The binder, an antibody Fv, covered a mixed surface on a nucleotidyltransferase from unclassified Spirochaetota, where acidic strands and charged loops lay beside helices bearing exposed hydrophobic side chains. All structures and binding outcomes here were computed, and none was measured.

Target sequence: MNQEIVNTLRSSKKYMQDTYNITKLGVFGSFARGDERADSDVDILVEFALTPGMKEFFGVEEYIENLLKRKIDLVREKGIRPELKENILSEVIFI

Starting design: VH: QVQLQQSGAELMKPGASVKISCKATGYIFADYYMAWVKQRPGHGLEWIGEIIAYFGIINYNEKFKGKATFTADTSSNTAYMQLSSLTSEDSAVYYCARDLRGRPILAYWGQGTTLTVSS VL: DIQMTQTTSSLSASLGDRVTISCRASQDDDYYINWYQQKPDGTVKLLIYYTSRLESGVPSRFSGSGSGTDYSLTISNLEQEDIATYFCQQSDVLPVTFGGGTKLEIK

Binder residues carry H: for the heavy chain or L: for the light chain, numbered sequentially along each, and target residues have no prefix. At the start, the heavy chain spanned R33, D43, D73 and the stretch from R81 to E91, while the light chain covered M54, F57 and F58.

## Variant 1: H:100 and L:50

The edits were L to K at position H:100 and Y to G at position L:50, and predicted affinity fell. H:L100 in CDR-H3 had rested against D73, its backbone hydrogen-bonded to R81, while L:Y50 in CDR-L2 had covered F57 and F58. The variant could not be placed reliably. Glycine left nothing to cover those aromatic rings, a plausible cost, although the two edits were not separated.

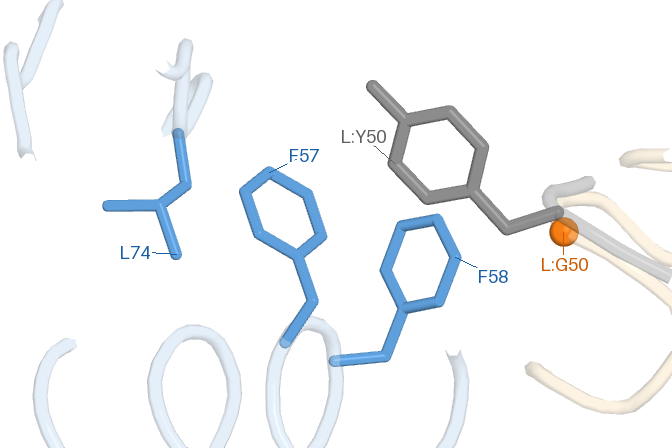
Y to G at L:50 beside target F57, F58 and L74, with the old side chain gray, the new one orange and target residues blue. The close-ups each come from a single predicted structure, whose polar contacts are dashed; a bond that most other predictions lack is treated as absent in the text.

## Variant 2: H:33

Y to R at position H:33 was computed to be unfavorable. This CDR-H1 tyrosine had lain against R81 and L84 and hydrogen-bonded to E83. With arginine, no dependable pose emerged. The edit probably traded a useful flat ring for a positive charge too near R81.

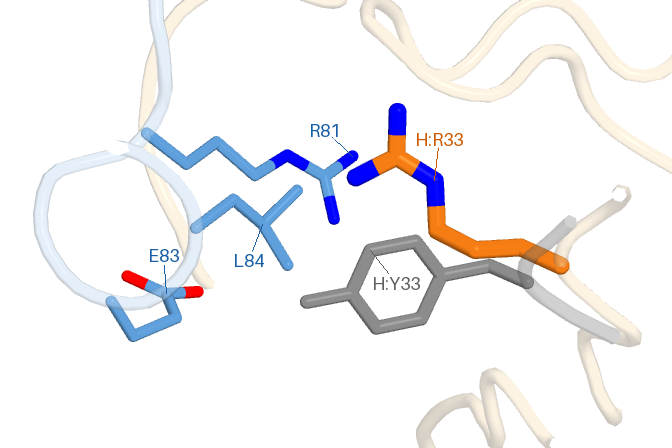
Y to R at H:33, with target R81, E83 and L84.

## Variant 3: H:32, H:55 and L:32

Y to G at position H:32, F to Y at position H:55 and Y to I at position L:32 together lowered predicted affinity. H:Y32 had only grazed D41 and D43, H:F55 had sat on L84 and N87, and L:Y32 had leaned on M54. The new binding geometry was uncertain, so the loss could not be traced to one edit.

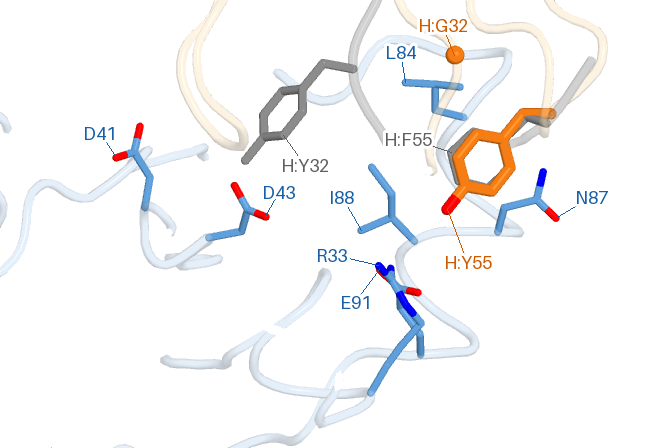
F to Y at H:55 and Y to G at H:32, laid onto the earlier pose near target R33, D41, D43, L84 and N87.

## Variant 4: H:54

With Y to R at position H:54, predicted affinity rose sharply, and the variant became the running best. The CDR-H2 tyrosine had hardly reached R33 and E91, whereas arginine lay against R33 despite their shared charge. Arginines can stack their flat ends, especially with acidic groups nearby, which may have helped. Elsewhere, H:D31 lost an unfavorable approach to D35, and H:R101 lost its salt bridge to E91.

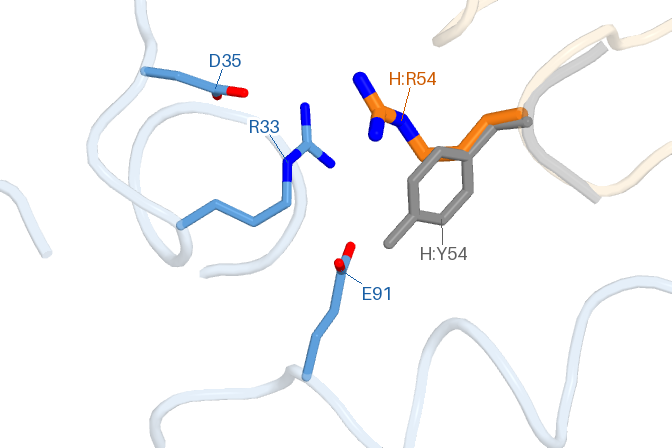
Y to R at H:54, with target R33, D35 and E91.

## Variant 5: H:101

Predicted affinity fell after R to P at position H:101. In the running best, this CDR-H3 arginine formed salt bridges with D43 and D73 and touched L84. Proline met F28 and made a backbone hydrogen bond to R81. In this version of the loop, those contacts apparently did not repay leaving the aspartates without their partner.

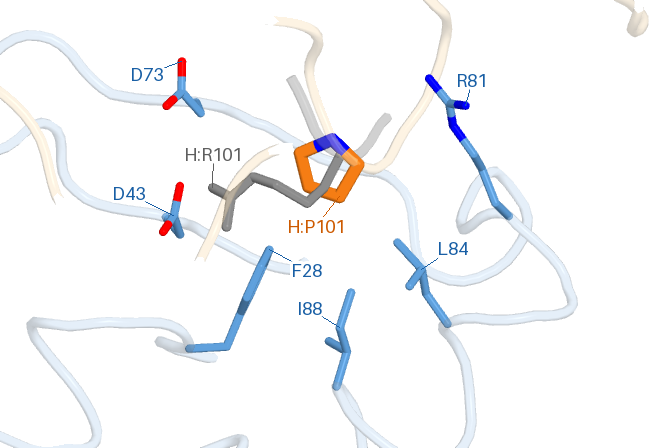
R to P at H:101, with target F28, D43, D73, R81 and L84.

## Variant 6: H:54 and L:94

R to P at position H:54, paired with L to G at position L:94, was computed to be strongly unfavorable. H:R54 had rested on R33, and L:L94 in CDR-L3 had just brushed R81. The complex no longer had a trustworthy pose. Proline removed the long side chain and may have distorted CDR-H2, though the glycine could also have contributed.

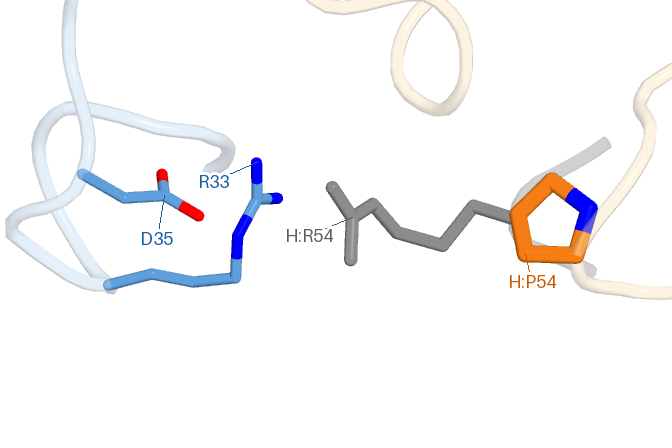
R to P at H:54, with target R33 and D35.

## Variant 7: H:52 and H:98

I to F at position H:52 and R to Y at position H:98 brought a large fall in predicted affinity. Phenylalanine pressed on L84, which isoleucine had only skimmed. H:R98 had been marginally in touch with D41, and tyrosine found no lasting partner. H:D31 also returned to the vicinity of the like-charged D35. Extra contact with L84 was therefore not enough, and these small shifts did not fully explain the drop.

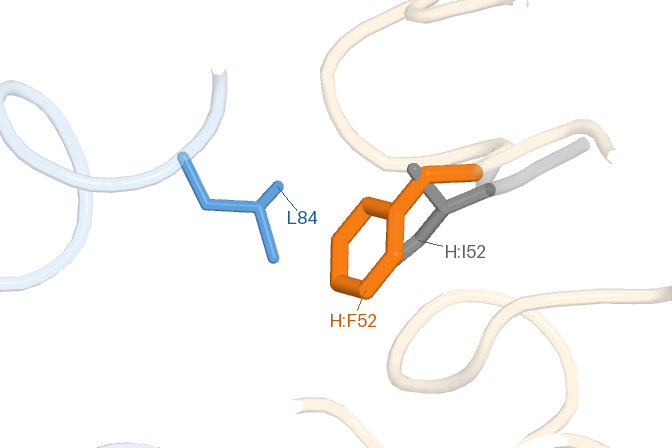
I to F at H:52, with target L84.

## Variant 8: H:32, H:57 and H:100

This variant combined Y to F at position H:32, I to T at position H:57 and L to Y at position H:100. Predicted affinity fell steeply. H:F32 lost the faint contact with D41 and D43, while H:T57 still lay on E83. H:Y100 only grazed K71, D73 and R81, without leucine's packing on D73 or its backbone bond to R81. The large ring may have fitted poorly, but its effect was not isolated.

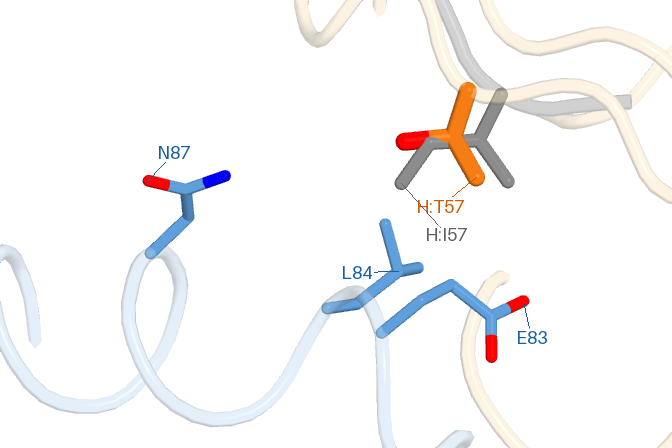
I to T at H:57, with target E83, L84 and N87.

## Variant 9: H:32 and H:100

Y to G at position H:32 with L to V at position H:100 was computed to be highly unfavorable. The original side chains had lain near D41, D43 and D73, and the variant's placement was unresolved. Glycine can loosen a loop, and valine is shorter and branches closer to the backbone than leucine, so either might have disturbed the fit.

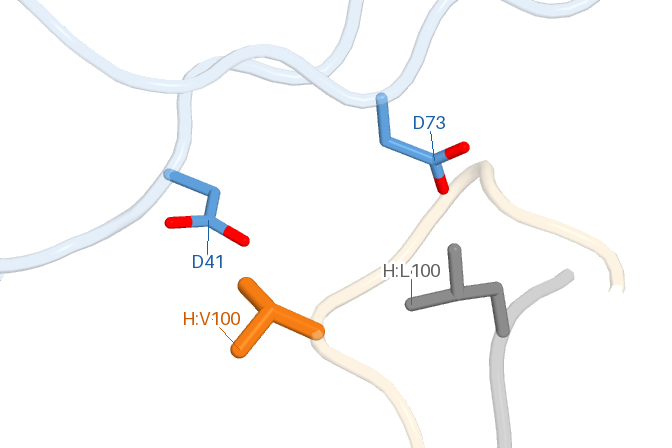
L to V at H:100, laid onto the earlier pose beside target D41 and D73.

## Variant 10: H:50 and H:101

Predicted affinity dropped heavily with E to I at position H:50 and R to S at position H:101. H:E50 had formed a salt bridge with R81, and H:R101 had paired with D43 and D73. No reliable pose remained. Removing complementary charges at both sites at once was a likely cause.

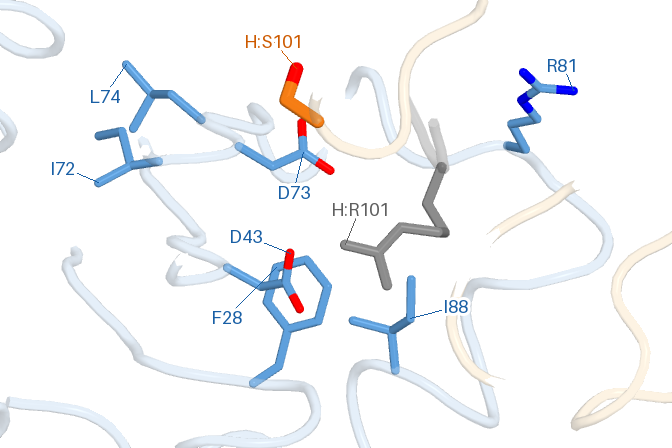
R to S at H:101, laid onto the earlier pose among target F28, D43, D73, R81 and I88.

## Variant 11: H:55

F to Y at position H:55, this time alone, left predicted affinity essentially unchanged. Both rings sat on L84 and N87 from CDR-H2, and the added hydroxyl gained no evident partner. The running best kept phenylalanine.

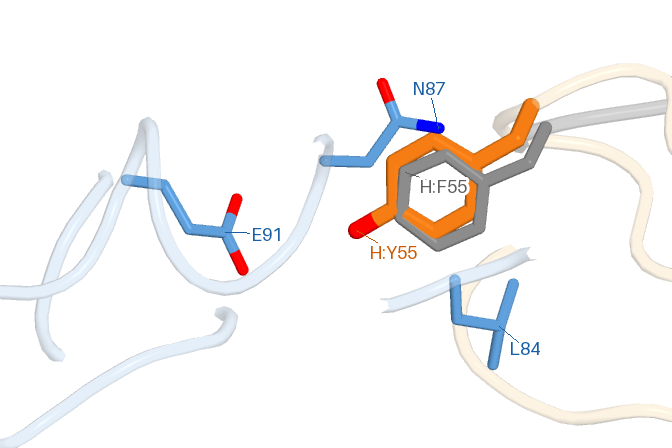
F to Y at H:55, with target L84, N87 and E91.

## Variant 12: H:33, H:54 and H:101

Y to L at position H:33, R to Q at position H:54 and R to K at position H:101 were jointly computed to be very unfavorable. The edits removed the ring on R81 and L84, the arginine against R33 and the arginine bridging D43 and D73. The resulting pose was too uncertain to read. Keeping a positive charge at H:101 did not rescue the combination.

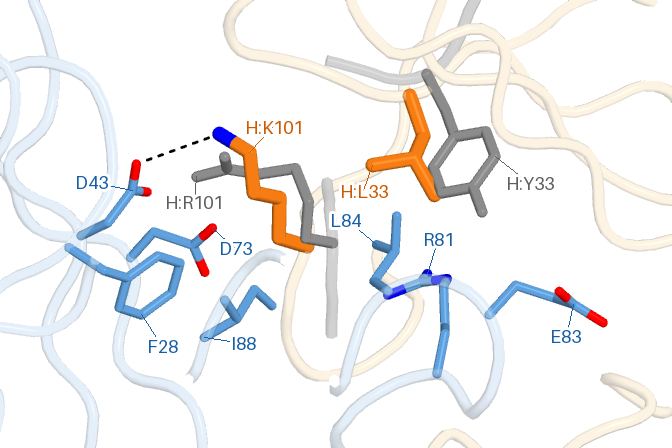
R to K at H:101 and Y to L at H:33, with target D43, D73, R81, E83 and L84.

## Variant 13: L:53

R to K at position L:53 made no appreciable difference to predicted affinity and was not kept. Both CDR-L2 side chains lay on F58, but lysine paired with E62 where arginine had paired with E61 and E65. H:I52 also settled on L84, and H:R101 gained a backbone bond to R81. This acidic helix seemed to accept either positive residue.

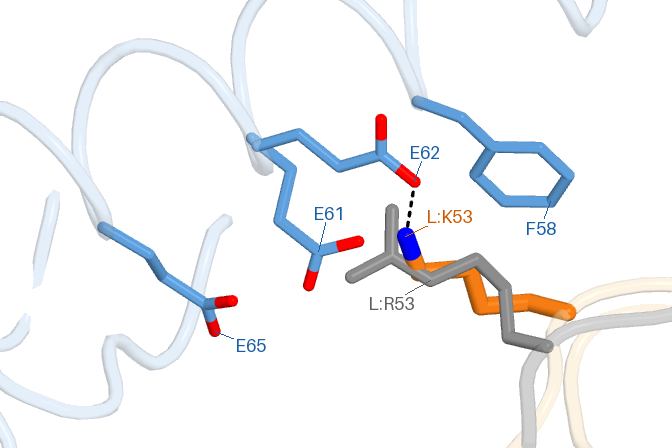
R to K at L:53, with target F58, E61, E62 and E65.

## Variant 14: H:55 and L:53

When F to Y at position H:55 was combined with R to K at position L:53, predicted affinity rose, and both edits entered the running best. Tyrosine stayed on L84 and N87, lysine again met F58 and E62, and H:R101 gained contact with I88. Each edit had been neutral alone. A subtle shift in seating may have been responsible, but the contacts did not clearly explain the gain.

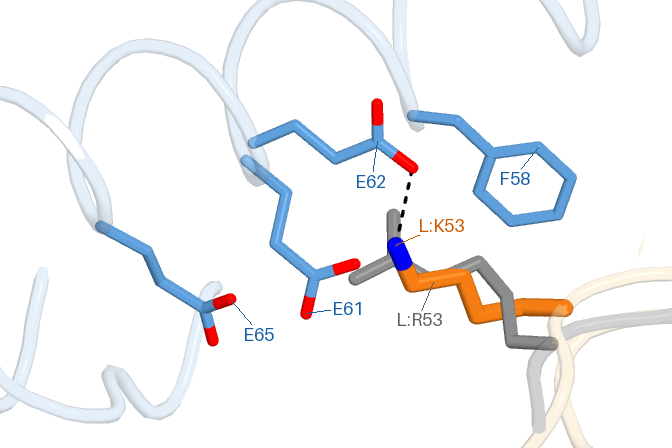
R to K at L:53 in the paired variant, with target F58, E61, E62 and E65.

## Variant 15: H:31 and H:33

D to Y at position H:31 and Y to E at position H:33 sent predicted affinity far down. H:D31 had formed a salt bridge with R33, and H:Y33 had engaged R81, E83 and L84. The variant had no well-defined placement. Glutamate might have attracted R81, but it lacked the ring and risked repelling E83, while the other edit removed a charge partner for R33.

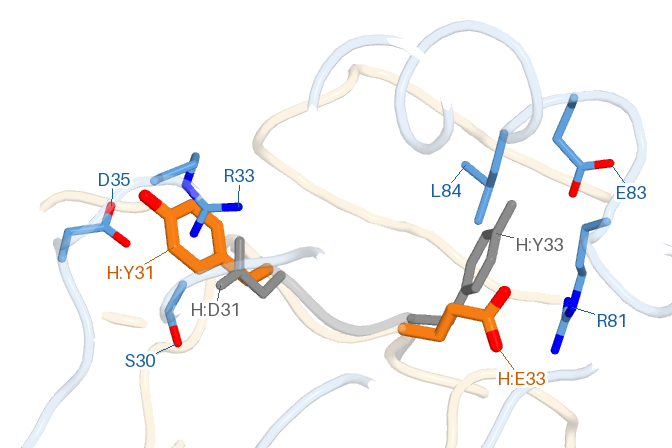
Y to E at H:33 and D to Y at H:31, laid onto the earlier pose near target R33, D35, R81, E83 and L84.

## Variant 16: H:99, H:100 and H:101

CDR-H3 received D to L at position H:99, L to H at position H:100 and R to P at position H:101. The set was computed to be strongly favorable and became the running best. H:L99 gave up the salt bridge to R81, and H:P101 only brushed G79, I80, R81 and L84. H:H100, however, hydrogen-bonded to D43 and lay against D73, the aspartates that H:R101 had engaged.

Elsewhere, H:Y55 reached I88 and hydrogen-bonded to E91, and H:I57 met L84. Hydrogen bonds from H:Y33 and H:N59 to E83 disappeared, as did backbone bonds from H:100 and H:G102 to R81. Proline had been unfavorable alone, so it may have suited this loop because histidine took over the acidic site.

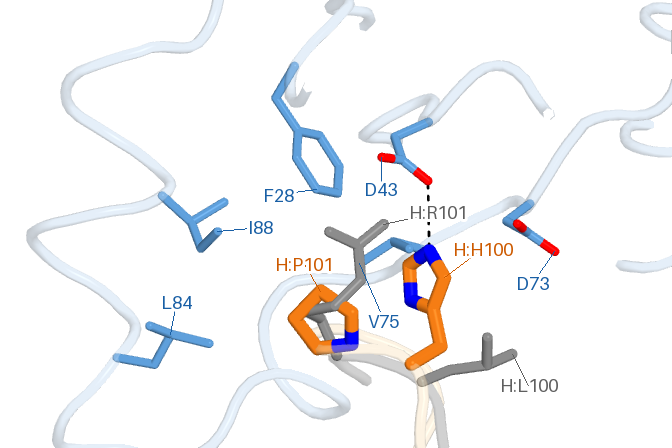
R to P at H:101 and L to H at H:100, with target F28, D43, D73, V75, L84 and I88.

## Variant 17: H:100

Reverting H to L at position H:100 caused a large fall in predicted affinity. Leucine could not hydrogen-bond to D43 and scarcely reached D73. H:Y55 lost I88 and E91, and H:I57 lost L84. Contacts gained between H:Y33 and E83, H:P101 and D73, and L:E55 and K71 did not compensate. This isolated histidine's value in the remodelled loop and suggested that it also helped seat CDR-H2.

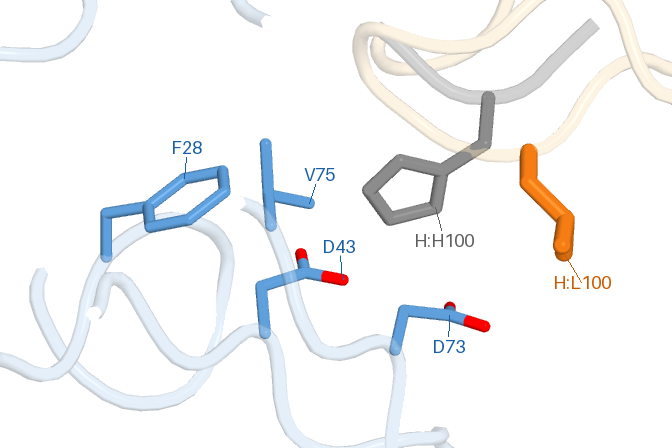
H to L at H:100, with target F28, D43, D73 and V75.

## Variant 18: L:32

After Y to K at position L:32, predicted affinity held about level, and the running best stood. The CDR-L1 tyrosine had rested on M54 and hydrogen-bonded to R76. Lysine lost both contacts and put its positive charge near R76, while H:N59 regained a hydrogen bond to E83. That bond may have offset the losses, or the position may simply have been tolerant.

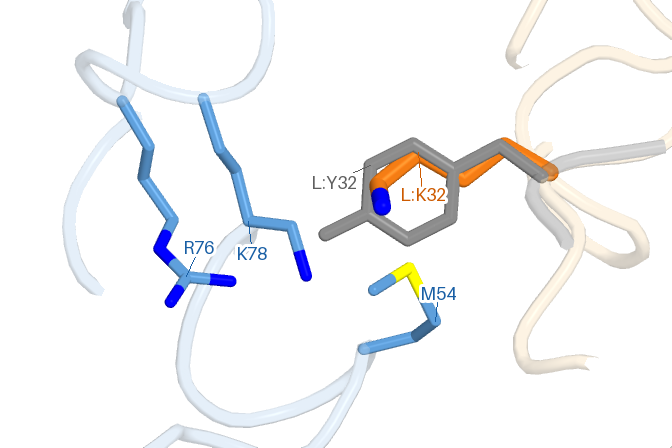
Y to K at L:32, with target M54, R76 and K78.

## The final design

Variant 16 was the best overall, with a confidently modelled interface and predicted affinity far above the start. It carried H:R54, H:Y55, H:L99, H:H100, H:P101 and L:K53.

Final design: VH: QVQLQQSGAELMKPGASVKISCKATGYIFADYYMAWVKQRPGHGLEWIGEIIARYGIINYNEKFKGKATFTADTSSNTAYMQLSSLTSEDSAVYYCARLHPGRPILAYWGQGTTLTVSS VL: DIQMTQTTSSLSASLGDRVTISCRASQDDDYYINWYQQKPDGTVKLLIYYTSKLESGVPSRFSGSGSGTDYSLTISNLEQEDIATYFCQQSDVLPVTFGGGTKLEIK

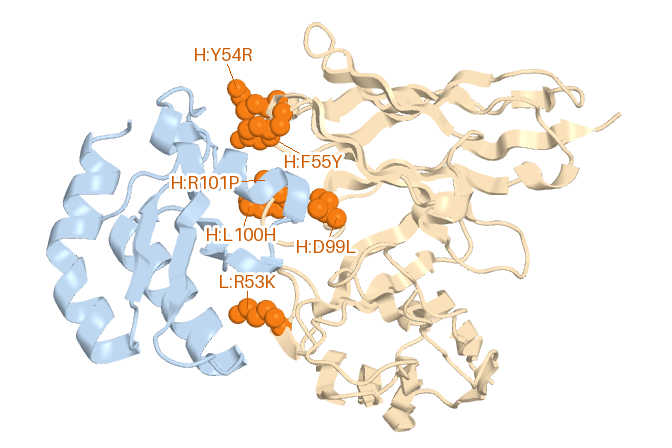
The final complex, with the target pale blue, the binder pale orange and side chains that differ from the start as orange spheres.

## What the target wanted

The predictions favored a polar partner for D43 and D73, supplied first by arginine at H:101 and finally by histidine at H:100 within the remodelled loop. They also favored arginine at H:54, which in the final model lay on R33 and formed a salt bridge with D35, while H:D31 paired with R33.

Around R81 and L84, the favored arrangement kept tyrosine at H:33, glutamate at H:50 and an aromatic ring at H:55, where tyrosine could also reach E91. L:Y49 and L:Y50 covered F58, with L:Y50 extending to M54 and F57, and H:R103 paired with E61. Of these, only H:33 and H:55 were edited alone. L:53 accepted either positive residue, and L:32 tolerated lysine.

The predictions argued against leaving the aspartates with only nonpolar partners at H:100 and H:101, and against replacing the H:33 ring. Glycine substitutions appeared only in unfavorable combinations. Above all, they favored judging edits in context, since a proline that was unfavorable alone belonged to the best loop found.